The surface this nanobody covered was mostly a face of beta strands on its target, the transcription regulator AsnC/Lrp ligand binding domain-containing protein from the Terrabacteria group. It offered aliphatic and aromatic side chains, mixed with polar groups and arginines, and extended into nearby loops and a helix.

Target sequence: MVQAYVFIQAAMGKPSAVAEALRKLPEVRSAVVVTGPYDVIALVEADDLQVLGRVITEKIQTIEGVERTLTSLVTGI

Starting nanobody: EVQLLESGGGEVQPGGSLRLSCAASGFTYRIHFESWYRQAPGKQREWVSTIDSDGNTNYAESVKGRFTISRDNAKNTLYLQMSSLRAEDTAVYYCAKDALPPGGSPPDFYQYWGQGTLVTVKP

The predicted pose of the binder on its target:
Amino acid sequence: MVQAYVFIQAAMGKPSAVAEALRKLPEVRSAVVVTGPYDVIALVEADDLQVLGRVITEKIQTIEGVERTLTSLVTGI
Amino acid sequence: EVQLLESGGGEVQPGGSLRLSCAASGFTYRIHFESWYRQAPGKQREWVSTIDSDGNTNYAESVKGRFTISRDNAKNTLYLQMSSLRAEDTAVYYCAKDALPPGGSPPDFYQYWGQGTLVTVKP
Repeated sequence: MVQAYVFIQAAMGKPSAVAEALRKLPEVRSAVVVTGPYDVIALVEADDLQVLGRVITEKIQTIEGVERTLTSLVTGI
Repeated sequence: EVQLLESGGGEVQPGGSLRLSCAASGFTYRIHFESWYRQAPGKQREWVSTIDSDGNTNYAESVKGRFTISRDNAKNTLYLQMSSLRAEDTAVYYCAKDALPPGGSPPDFYQYWGQGTLVTVKP
């Protein structure tokens, strides 16, 4: 079980729609719209790093309006 | 520094209710995710529920409709209202906070954990 923060840059006008789409994914624990260099931050959990990588590339990066992502692994306890 | 302290655990009969609390000290109005996790004896820690700084909530399928996460911002306290408790809900319950400290930027998010509170649902 691995966790990550995924920081998302979204197209103009899209951050709320991106956050809503993210929240529908079973691997996404939550997502918030933010200000600053990124538009959305998601808390993501997957069984392992390989599954996490597929979720990001196949499920997150494919959401309409997602332009860039940065993944930061949670090191946990 | 964020410090988290769970309370409210105890023994309960099947079908009973408990409310867990997680008092936080430190940051109060930050971008954050606040979660409950649980770990039963001999099992891996599992996610239970998350509430974010916008108030959106999400639940593991095994607890949907029985558990409610909430937050009191004035008291800086996270709650888990548990009802219709079952033997399989017996675990140590942990709160966690994922937060961006003041002056921080991505990827400076930090995760903080409490010490845990035991919930026992009698067979």

Numbering runs sequentially along each chain and follows no antibody scheme. All structures and binding outcomes here were computed, and none was measured at the bench.

In the starting model, binder CDR1 lay over the region around target Val32 and Ile41, CDR2 reached toward target Arg23 and Ser30, and CDR3 covered target Gln3, Tyr5 and Phe7. The framework also touched the target. Each candidate was made from, and compared with, the best design so far, called the baseline. All changes were in the binder.

## Candidate 1: p.Asp98Val

The CDR3 change p.Asp98Val was predicted to be very harmful. Asp98 had hydrogen-bonded to target Tyr5 and rested against that residue and Leu43. With valine, the nanobody could not be placed reliably. Valine is similar in size but its side chain cannot accept a hydrogen bond, which suggests that the polar group mattered.

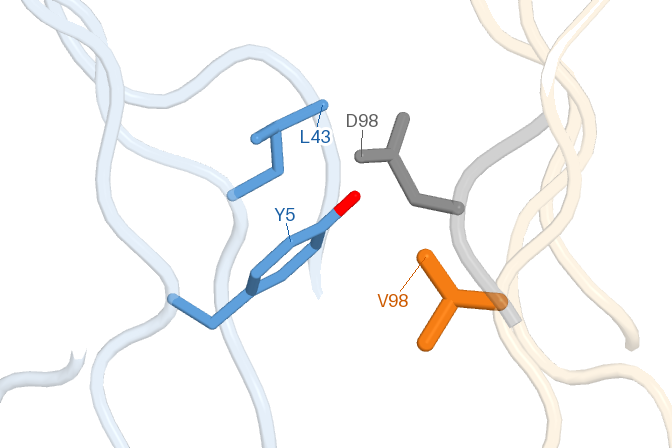
Binder p.Asp98Val beside target Tyr5 and Leu43, with the old side chain in gray, the new one in orange and target residues in blue. Dashes in these pictures mark polar contacts in a single prediction; a bond that most other predictions lack is treated as absent in the text.

## Candidate 2: p.Phe33Thr

The calculation strongly disfavored p.Phe33Thr in CDR1. The phenylalanine ring had covered target Ser30, Ala31, Val32, Ile41, Ala42 and Leu43, and no dependable binding arrangement emerged without it. Threonine was probably too small to span this largely nonpolar patch.

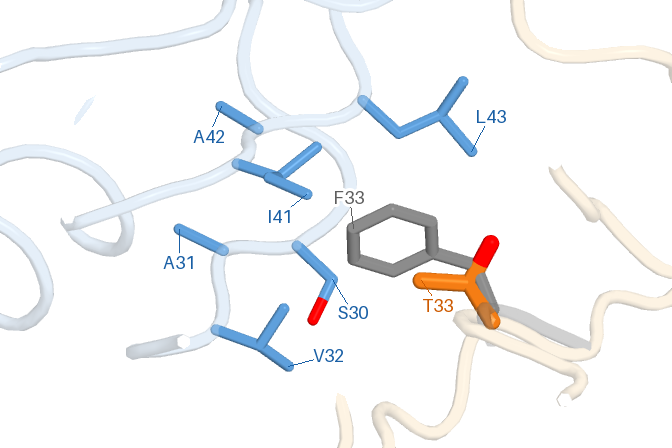
Binder p.Phe33Thr laid onto the baseline pose, with target Ser30 to Val32 and Ile41 to Leu43.

## Candidate 3: p.Asn56Gln and p.Asp98Leu

Together, p.Asn56Gln and p.Asp98Leu were predicted to be highly deleterious. Asn56 in CDR2 had touched target Arg23, and glutamine kept its amide on a longer arm. Leucine, however, removed the group that bonded to target Tyr5. That seems the likelier cause, although the modelled complex was too uncertain to show new contacts.

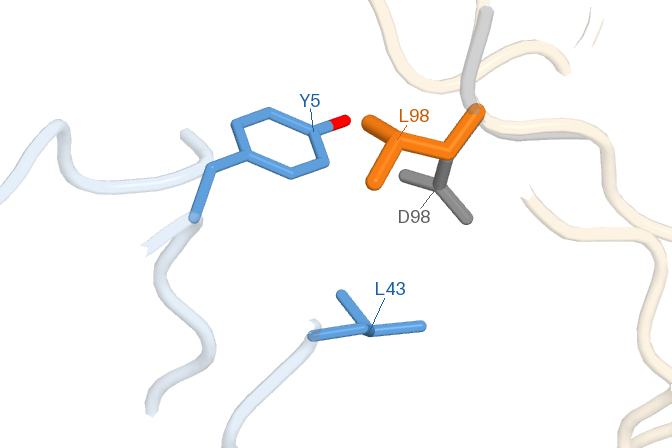
Binder p.Asp98Leu superimposed on the baseline pose near target Tyr5 and Leu43.

## Candidate 4: p.Asp98Phe and p.Gln111Tyr

The CDR3 pair p.Asp98Phe and p.Gln111Tyr was heavily disfavored by the calculation. Asp98 had bonded to target Tyr5, while Gln111 had bonded to target Gln3 and touched Val74. Bulky rings could have disrupted either site, but the binder's position became uncertain and the effects could not be separated.

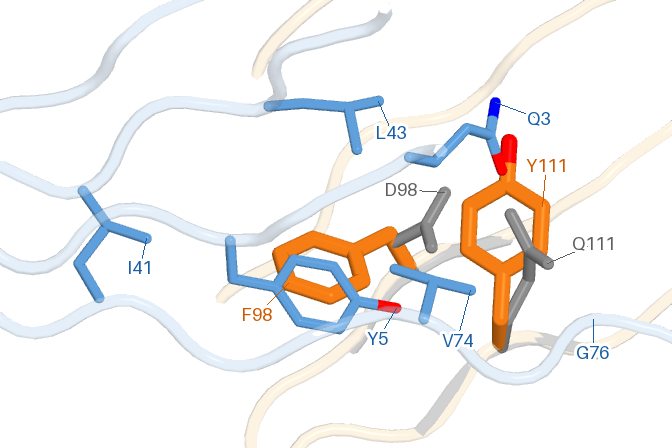
Binder p.Asp98Phe and p.Gln111Tyr laid onto the baseline pose, with target Gln3, Tyr5, Leu43 and Val74.

## Candidate 5: p.Asn58Asp and p.Gln111Leu

Combining p.Asn58Asp with p.Gln111Leu was predicted to be severely harmful. Asn58 in CDR2 had hydrogen-bonded to the backbone of target Val28, and Gln111 to target Gln3. Aspartate lacks the amide's donor group, and leucine has no polar side chain atoms, so both bonds may have been lost. There was no trustworthy complex in which to check.

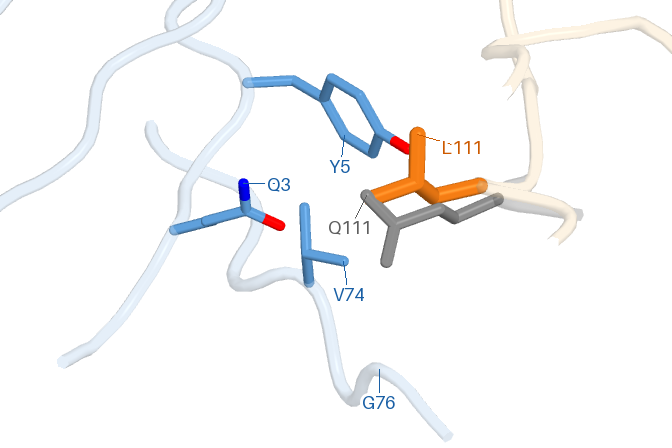
Binder p.Gln111Leu overlaid on the baseline pose among target Gln3, Tyr5, Val74 and Gly76.

## Candidate 6: p.Phe33Pro and p.Asp52Glu

The calculation sharply disfavored p.Phe33Pro with p.Asp52Glu, and gave no convincing placement. Proline removed the ring lying across the target's strands and restricted the CDR1 backbone. Glutamate lengthened a CDR2 side chain that had bonded to target Ser30 and touched Val32. Given candidate 2, losing the ring may have been enough.

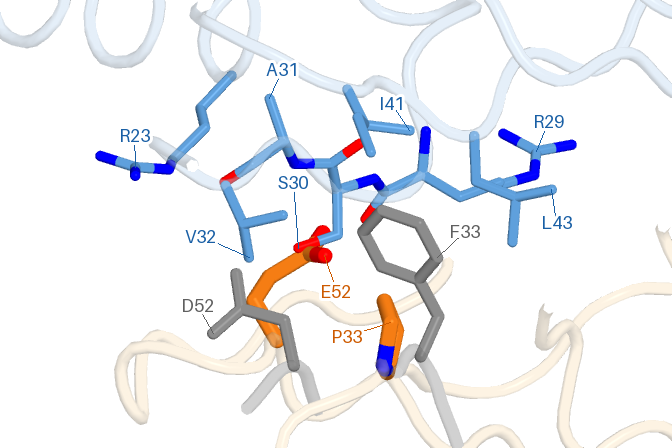
Binder p.Phe33Pro and p.Asp52Glu laid onto the baseline pose near target Arg23, Ser30, Val32, Ile41 and Leu43.

## Candidate 7: p.Thr50Trp

In CDR2, p.Thr50Trp was predicted to be strongly deleterious. Threonine had only grazed target Arg29 and Ser30, and tryptophan left the binding mode unresolved. Light contact does not guarantee spare room, and the large indole probably did not fit.

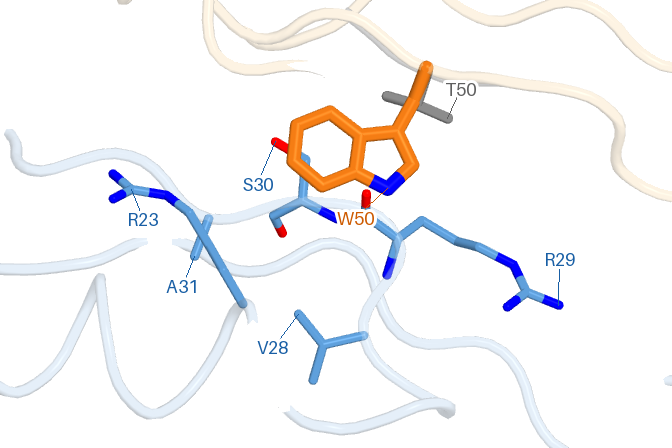
Binder p.Thr50Trp superimposed on the baseline pose, with target Arg23 and Val28 to Ala31.

## Candidate 8: p.Asn56Tyr

The CDR2 change p.Asn56Tyr was predicted to be highly beneficial, and this candidate became the baseline. Both asparagine and tyrosine lay against Arg23 on the target's helix, so the partner stayed the same. An aromatic ring offers arginine a broad surface and the possibility of a cation-pi interaction, which may explain the gain.

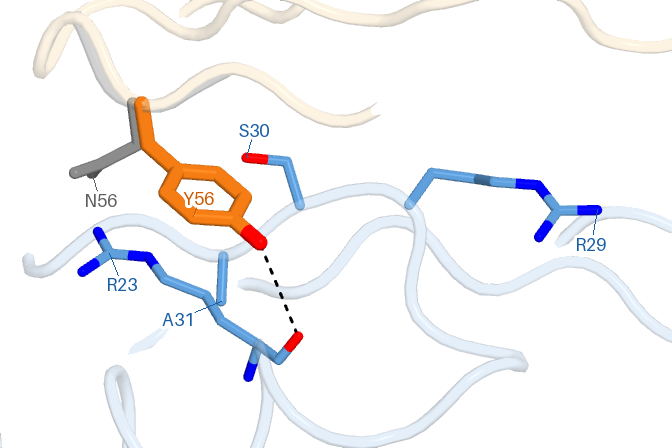
Binder p.Asn56Tyr with target Arg23, Arg29, Ser30 and Ala31.

## Candidate 9: p.Gln111Lys

Added to Tyr56, p.Gln111Lys was favored by the calculation and was carried forward. Lysine kept both the hydrogen bond to target Gln3 and the contact with Val74. Nearby, binder framework residue Trp113 gained a hydrogen bond to the backbone of target Gly76. The long, flexible donor may have let this edge of the interface settle better.

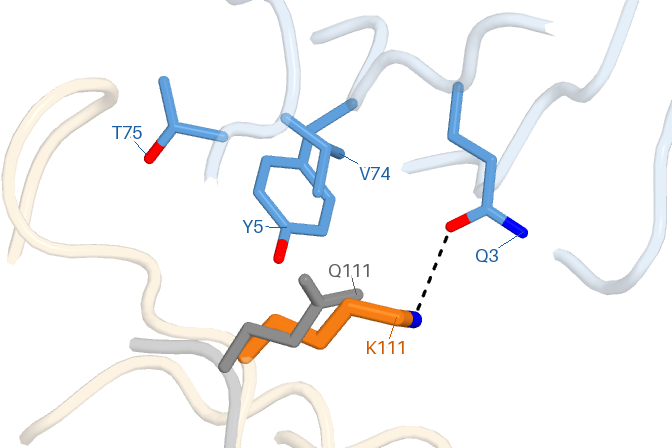
Binder p.Gln111Lys beside target Gln3, Tyr5, Val74 and Thr75.

## Candidate 10: p.Phe33Asp

On the baseline carrying Tyr56 and Lys111, p.Phe33Asp was predicted to be very harmful. The ring's contacts around target Val32 and Ile41 gave way to an ill-defined complex. Like threonine, aspartate is too short to cover that patch, and burying its charge would probably add a further cost.

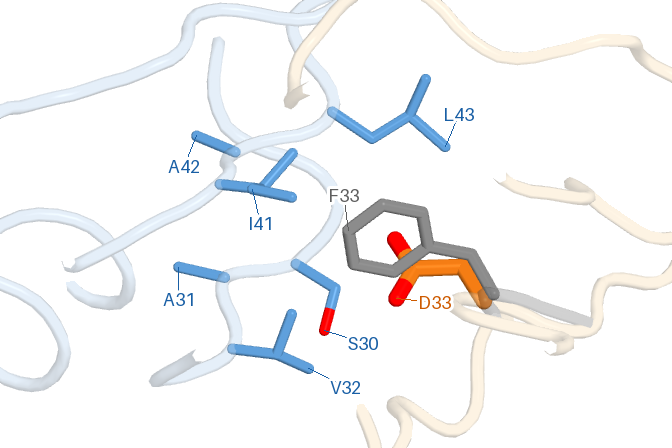
Binder p.Phe33Asp overlaid on the baseline pose, with target Ser30 to Val32 and Ile41 to Leu43.

## Candidate 11: p.Asp98Leu

Tried alone, p.Asp98Leu was strongly disfavored by the calculation, with no reliable docking. Leucine might seem a good neighbor for target Leu43, but it could not replace the aspartate's hydrogen bond to Tyr5. This supported the suspicion that it had also damaged candidate 3.

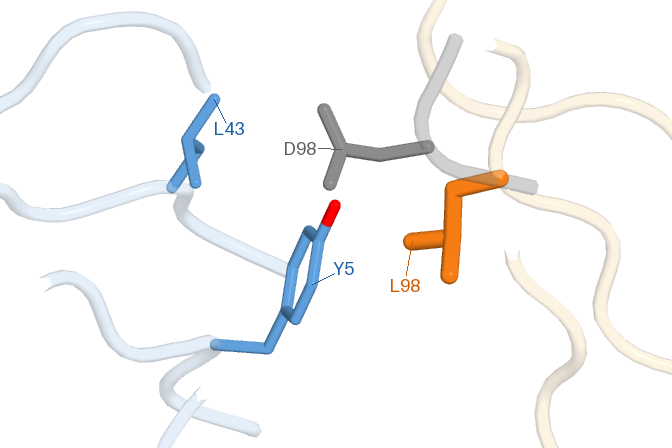
Binder p.Asp98Leu next to target Tyr5 and Leu43.

## Candidate 12: p.Phe109Leu and p.Tyr110Pro

The adjacent CDR3 changes p.Phe109Leu and p.Tyr110Pro were predicted to be deleterious. Leucine retained the contacts with target Tyr5, Phe7 and Ile41, and its backbone gained a hydrogen bond to Tyr5. Position 110 only brushed Tyr5, before and after.

Elsewhere, binder His32 met target Val34 and Ile41, and the backbone of binder Pro107 bonded to target Ser72. Binder Ile31 lost target Val34, and Trp113 lost its bond to target Gly76. These mixed shifts did not clearly explain the result, though proline may have strained the loop.

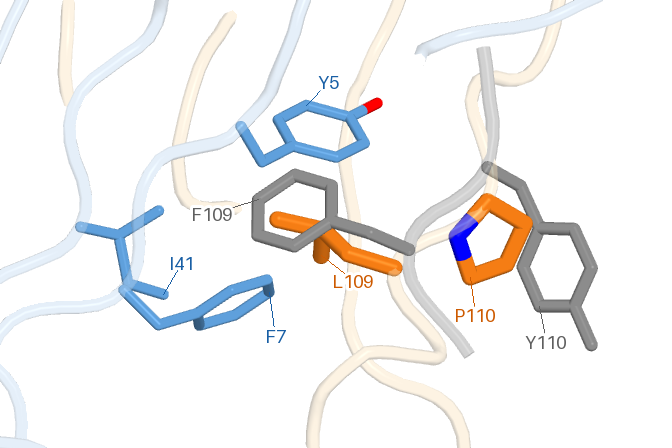
Binder p.Phe109Leu and p.Tyr110Pro with target Tyr5, Phe7 and Ile41.

## Candidate 13: p.Arg30Glu and p.Asp98Leu

Pairing p.Arg30Glu with p.Asp98Leu was predicted to be severely harmful. Binder Arg30 in CDR1 had made no consistent target contact, whereas Asp98 had bonded to target Tyr5. The binder again had no clear placement, as with the leucine alone, so little could be learned about the charge reversal.

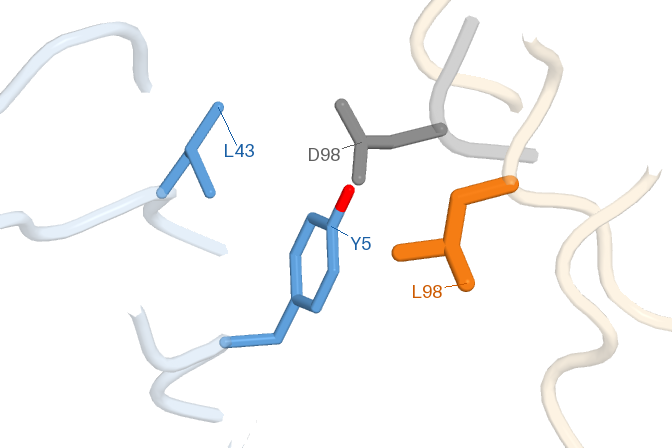
Binder p.Asp98Leu shown with target Tyr5 and Leu43.

## Candidate 14: p.Asp54Ile

The calculation disfavored p.Asp54Ile in CDR2. In this baseline, Asp54 formed a salt bridge with target Arg23 and leaned on Val32. Isoleucine preserved only the Val32 contact, suggesting that extra nonpolar surface did not make up for the lost charge pair.

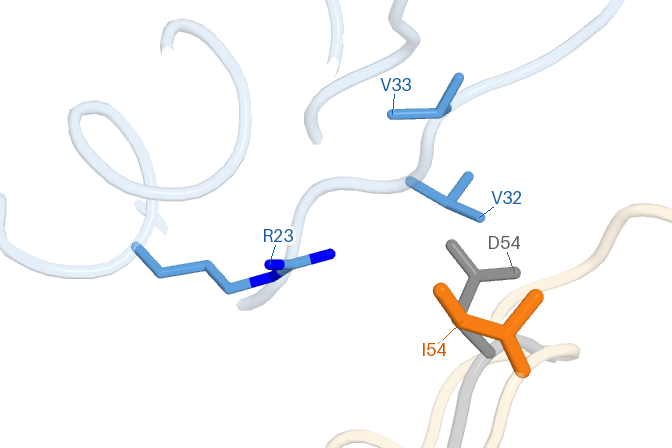
Binder p.Asp54Ile near target Arg23, Val32 and Val33.

## Candidate 15: p.Asp52Ser and p.Phe109Leu

Together, p.Asp52Ser and p.Phe109Leu were predicted to be helpful, and both joined Tyr56 and Lys111 in the baseline. Serine still touched target Val32 but gave up the aspartate's salt bridge with Arg23 and hydrogen bond to Ser30. Leucine kept the contacts with target Tyr5, Phe7 and Ile41.

Binder His32 gained target Val34 and Ile41, and binder Thr50 settled against target Ser30. Meanwhile, binder Ile31 left Val34, and Asn58 and Trp113 lost their bonds to the target backbone at Val28 and Gly76. The smaller side chains may have allowed a better overall fit, but neither change could be credited alone.

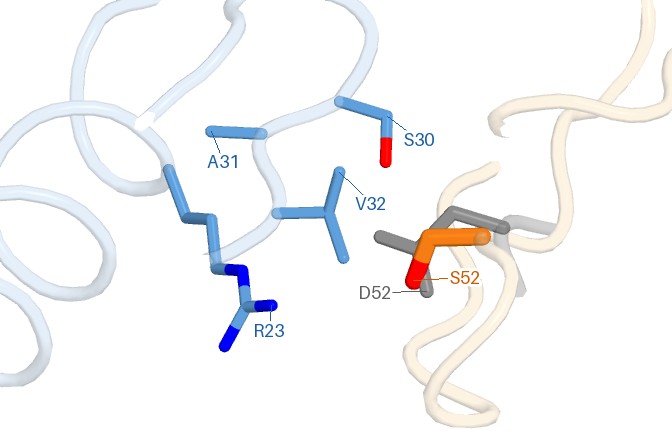
Binder p.Asp52Ser beside target Arg23, Ser30, Ala31 and Val32.

## Candidate 16: p.Ser53Asn and p.Asp98Ser

The combination of p.Ser53Asn and p.Asp98Ser was heavily disfavored by the calculation. Ser53 in CDR2 had only skimmed target Val32, while Asp98 still bonded to target Tyr5. The variant yielded no credible complex. Serine can form hydrogen bonds but may lack the necessary reach or charge, though the asparagine could also have contributed.

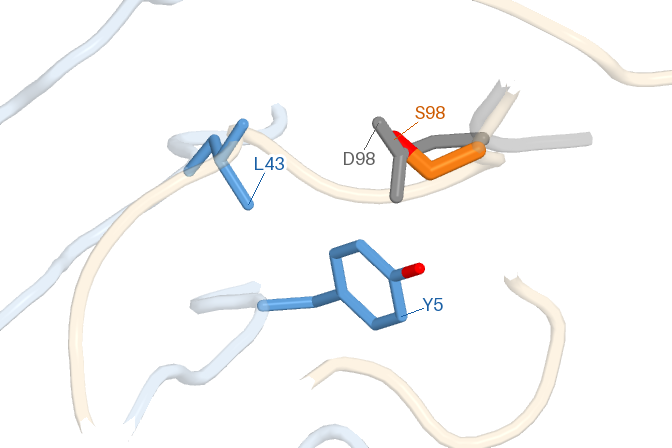
Binder p.Asp98Ser laid onto the baseline pose by target Tyr5 and Leu43.

## Candidate 17: p.Thr50Glu

A strongly deleterious effect was predicted for p.Thr50Glu. Threonine had sat against target Ser30, whereas glutamate made only glancing contact with Arg29, Ser30 and Leu43. Binder Phe33, Pro107 and Trp113 also lost target Ala42, Leu70 and Ile77, respectively. Along with the tryptophan result, this suggested that larger residues here disturb the wider interface, even when their charge complements a nearby arginine.

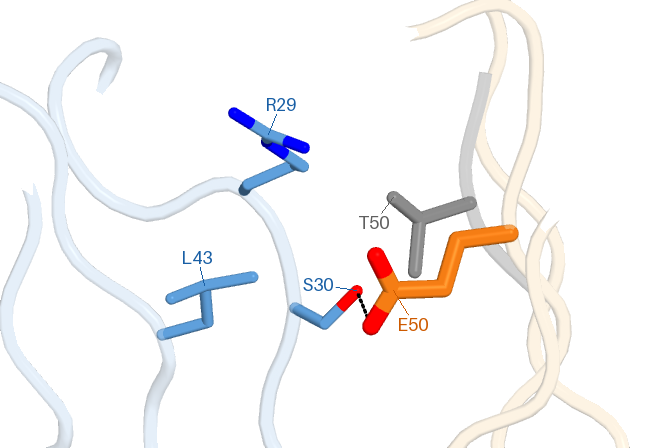
Binder p.Thr50Glu with target Arg29, Ser30 and Leu43.

## Candidate 18: p.Leu109Ile

The isomer swap p.Leu109Ile was predicted to be neutral, so leucine stayed. Isoleucine held on to target Tyr5 and Phe7 but lost Ile41. Nonpolar contact with the aromatic residues apparently sufficed at this position.

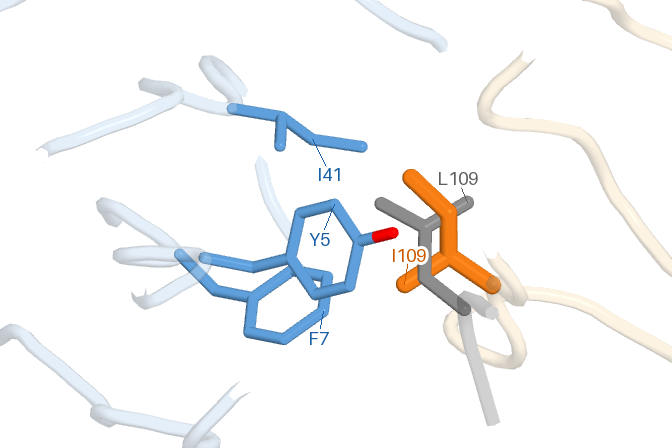
Binder p.Leu109Ile among target Tyr5, Phe7 and Ile41.

## Candidate 19: p.His32Met

In CDR1, p.His32Met was predicted to be harmless but no improvement, and it was not kept. Methionine touched target Val34 and Ile41 just as histidine had, so the site seemed not to require an imidazole. Binder Ser52 and Pro107 lost target Val32 and Leu70, respectively, without an evident cost.

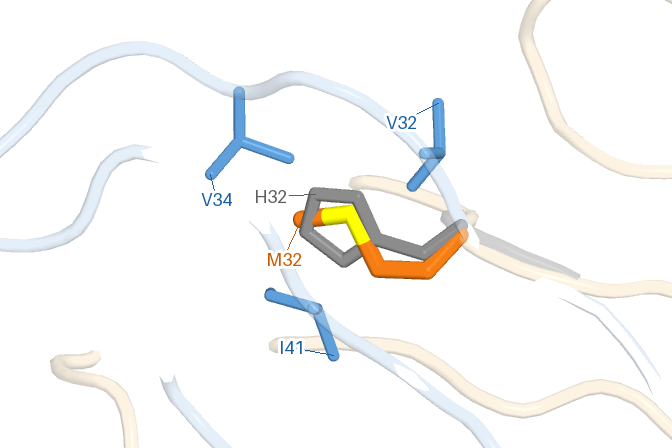
Binder p.His32Met near target Val32, Val34 and Ile41.

## The best design and what the target wants

Candidate 15 ranked best overall. It carried p.Asp52Ser, p.Asn56Tyr, p.Phe109Leu and p.Gln111Lys, and the calculation strongly favored it over the start.

Final sequence: EVQLLESGGGEVQPGGSLRLSCAASGFTYRIHFESWYRQAPGKQREWVSTISSDGYTNYAESVKGRFTISRDNAKNTLYLQMSSLRAEDTAVYYCAKDALPPGGSPPDLYKYWGQGTLVTVKP

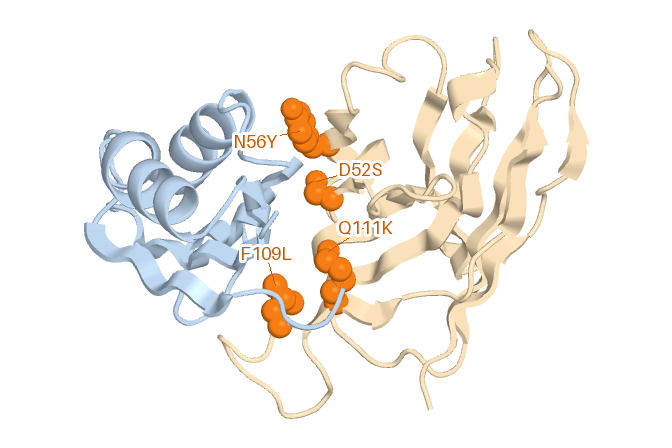
The whole final complex, with the target in pale blue, the binder in pale orange and side chains that differ from the start as orange spheres.

Above all, the predictions favored keeping binder Phe33, an aromatic ring across the target's nonpolar strands, and binder Asp98, a carboxylate bonded to target Tyr5. Every candidate that replaced either fared far worse.

Around target Arg23, they favored an aromatic residue at binder position 56 and an acid at 54. Binder position 50 did best with compact threonine against target Ser30. Serine at binder position 52 was favored in combination with Leu109, but was never tested alone.

In CDR3, the predictions favored a long hydrogen-bond donor, lysine, at position 111 facing target Gln3. Position 109 accepted leucine or isoleucine against target Tyr5 and Phe7, and CDR1 position 32 accepted histidine or methionine. The final model also placed binder Pro106 and Pro107 on target Phe7, Asn58 at the backbone of target Arg29, and framework Tyr37, Trp47 and Trp113 at target Gln3, Arg29 and Ile77, though their individual importance went untested.

The changes to avoid, by these predictions, were small or charged residues at binder position 33, nonpolar residues at 98, larger side chains at 50 and loss of the acid at 54. Proline at 110, and aspartate at 58 with leucine at 111, were also suspect, although that evidence came only from paired changes.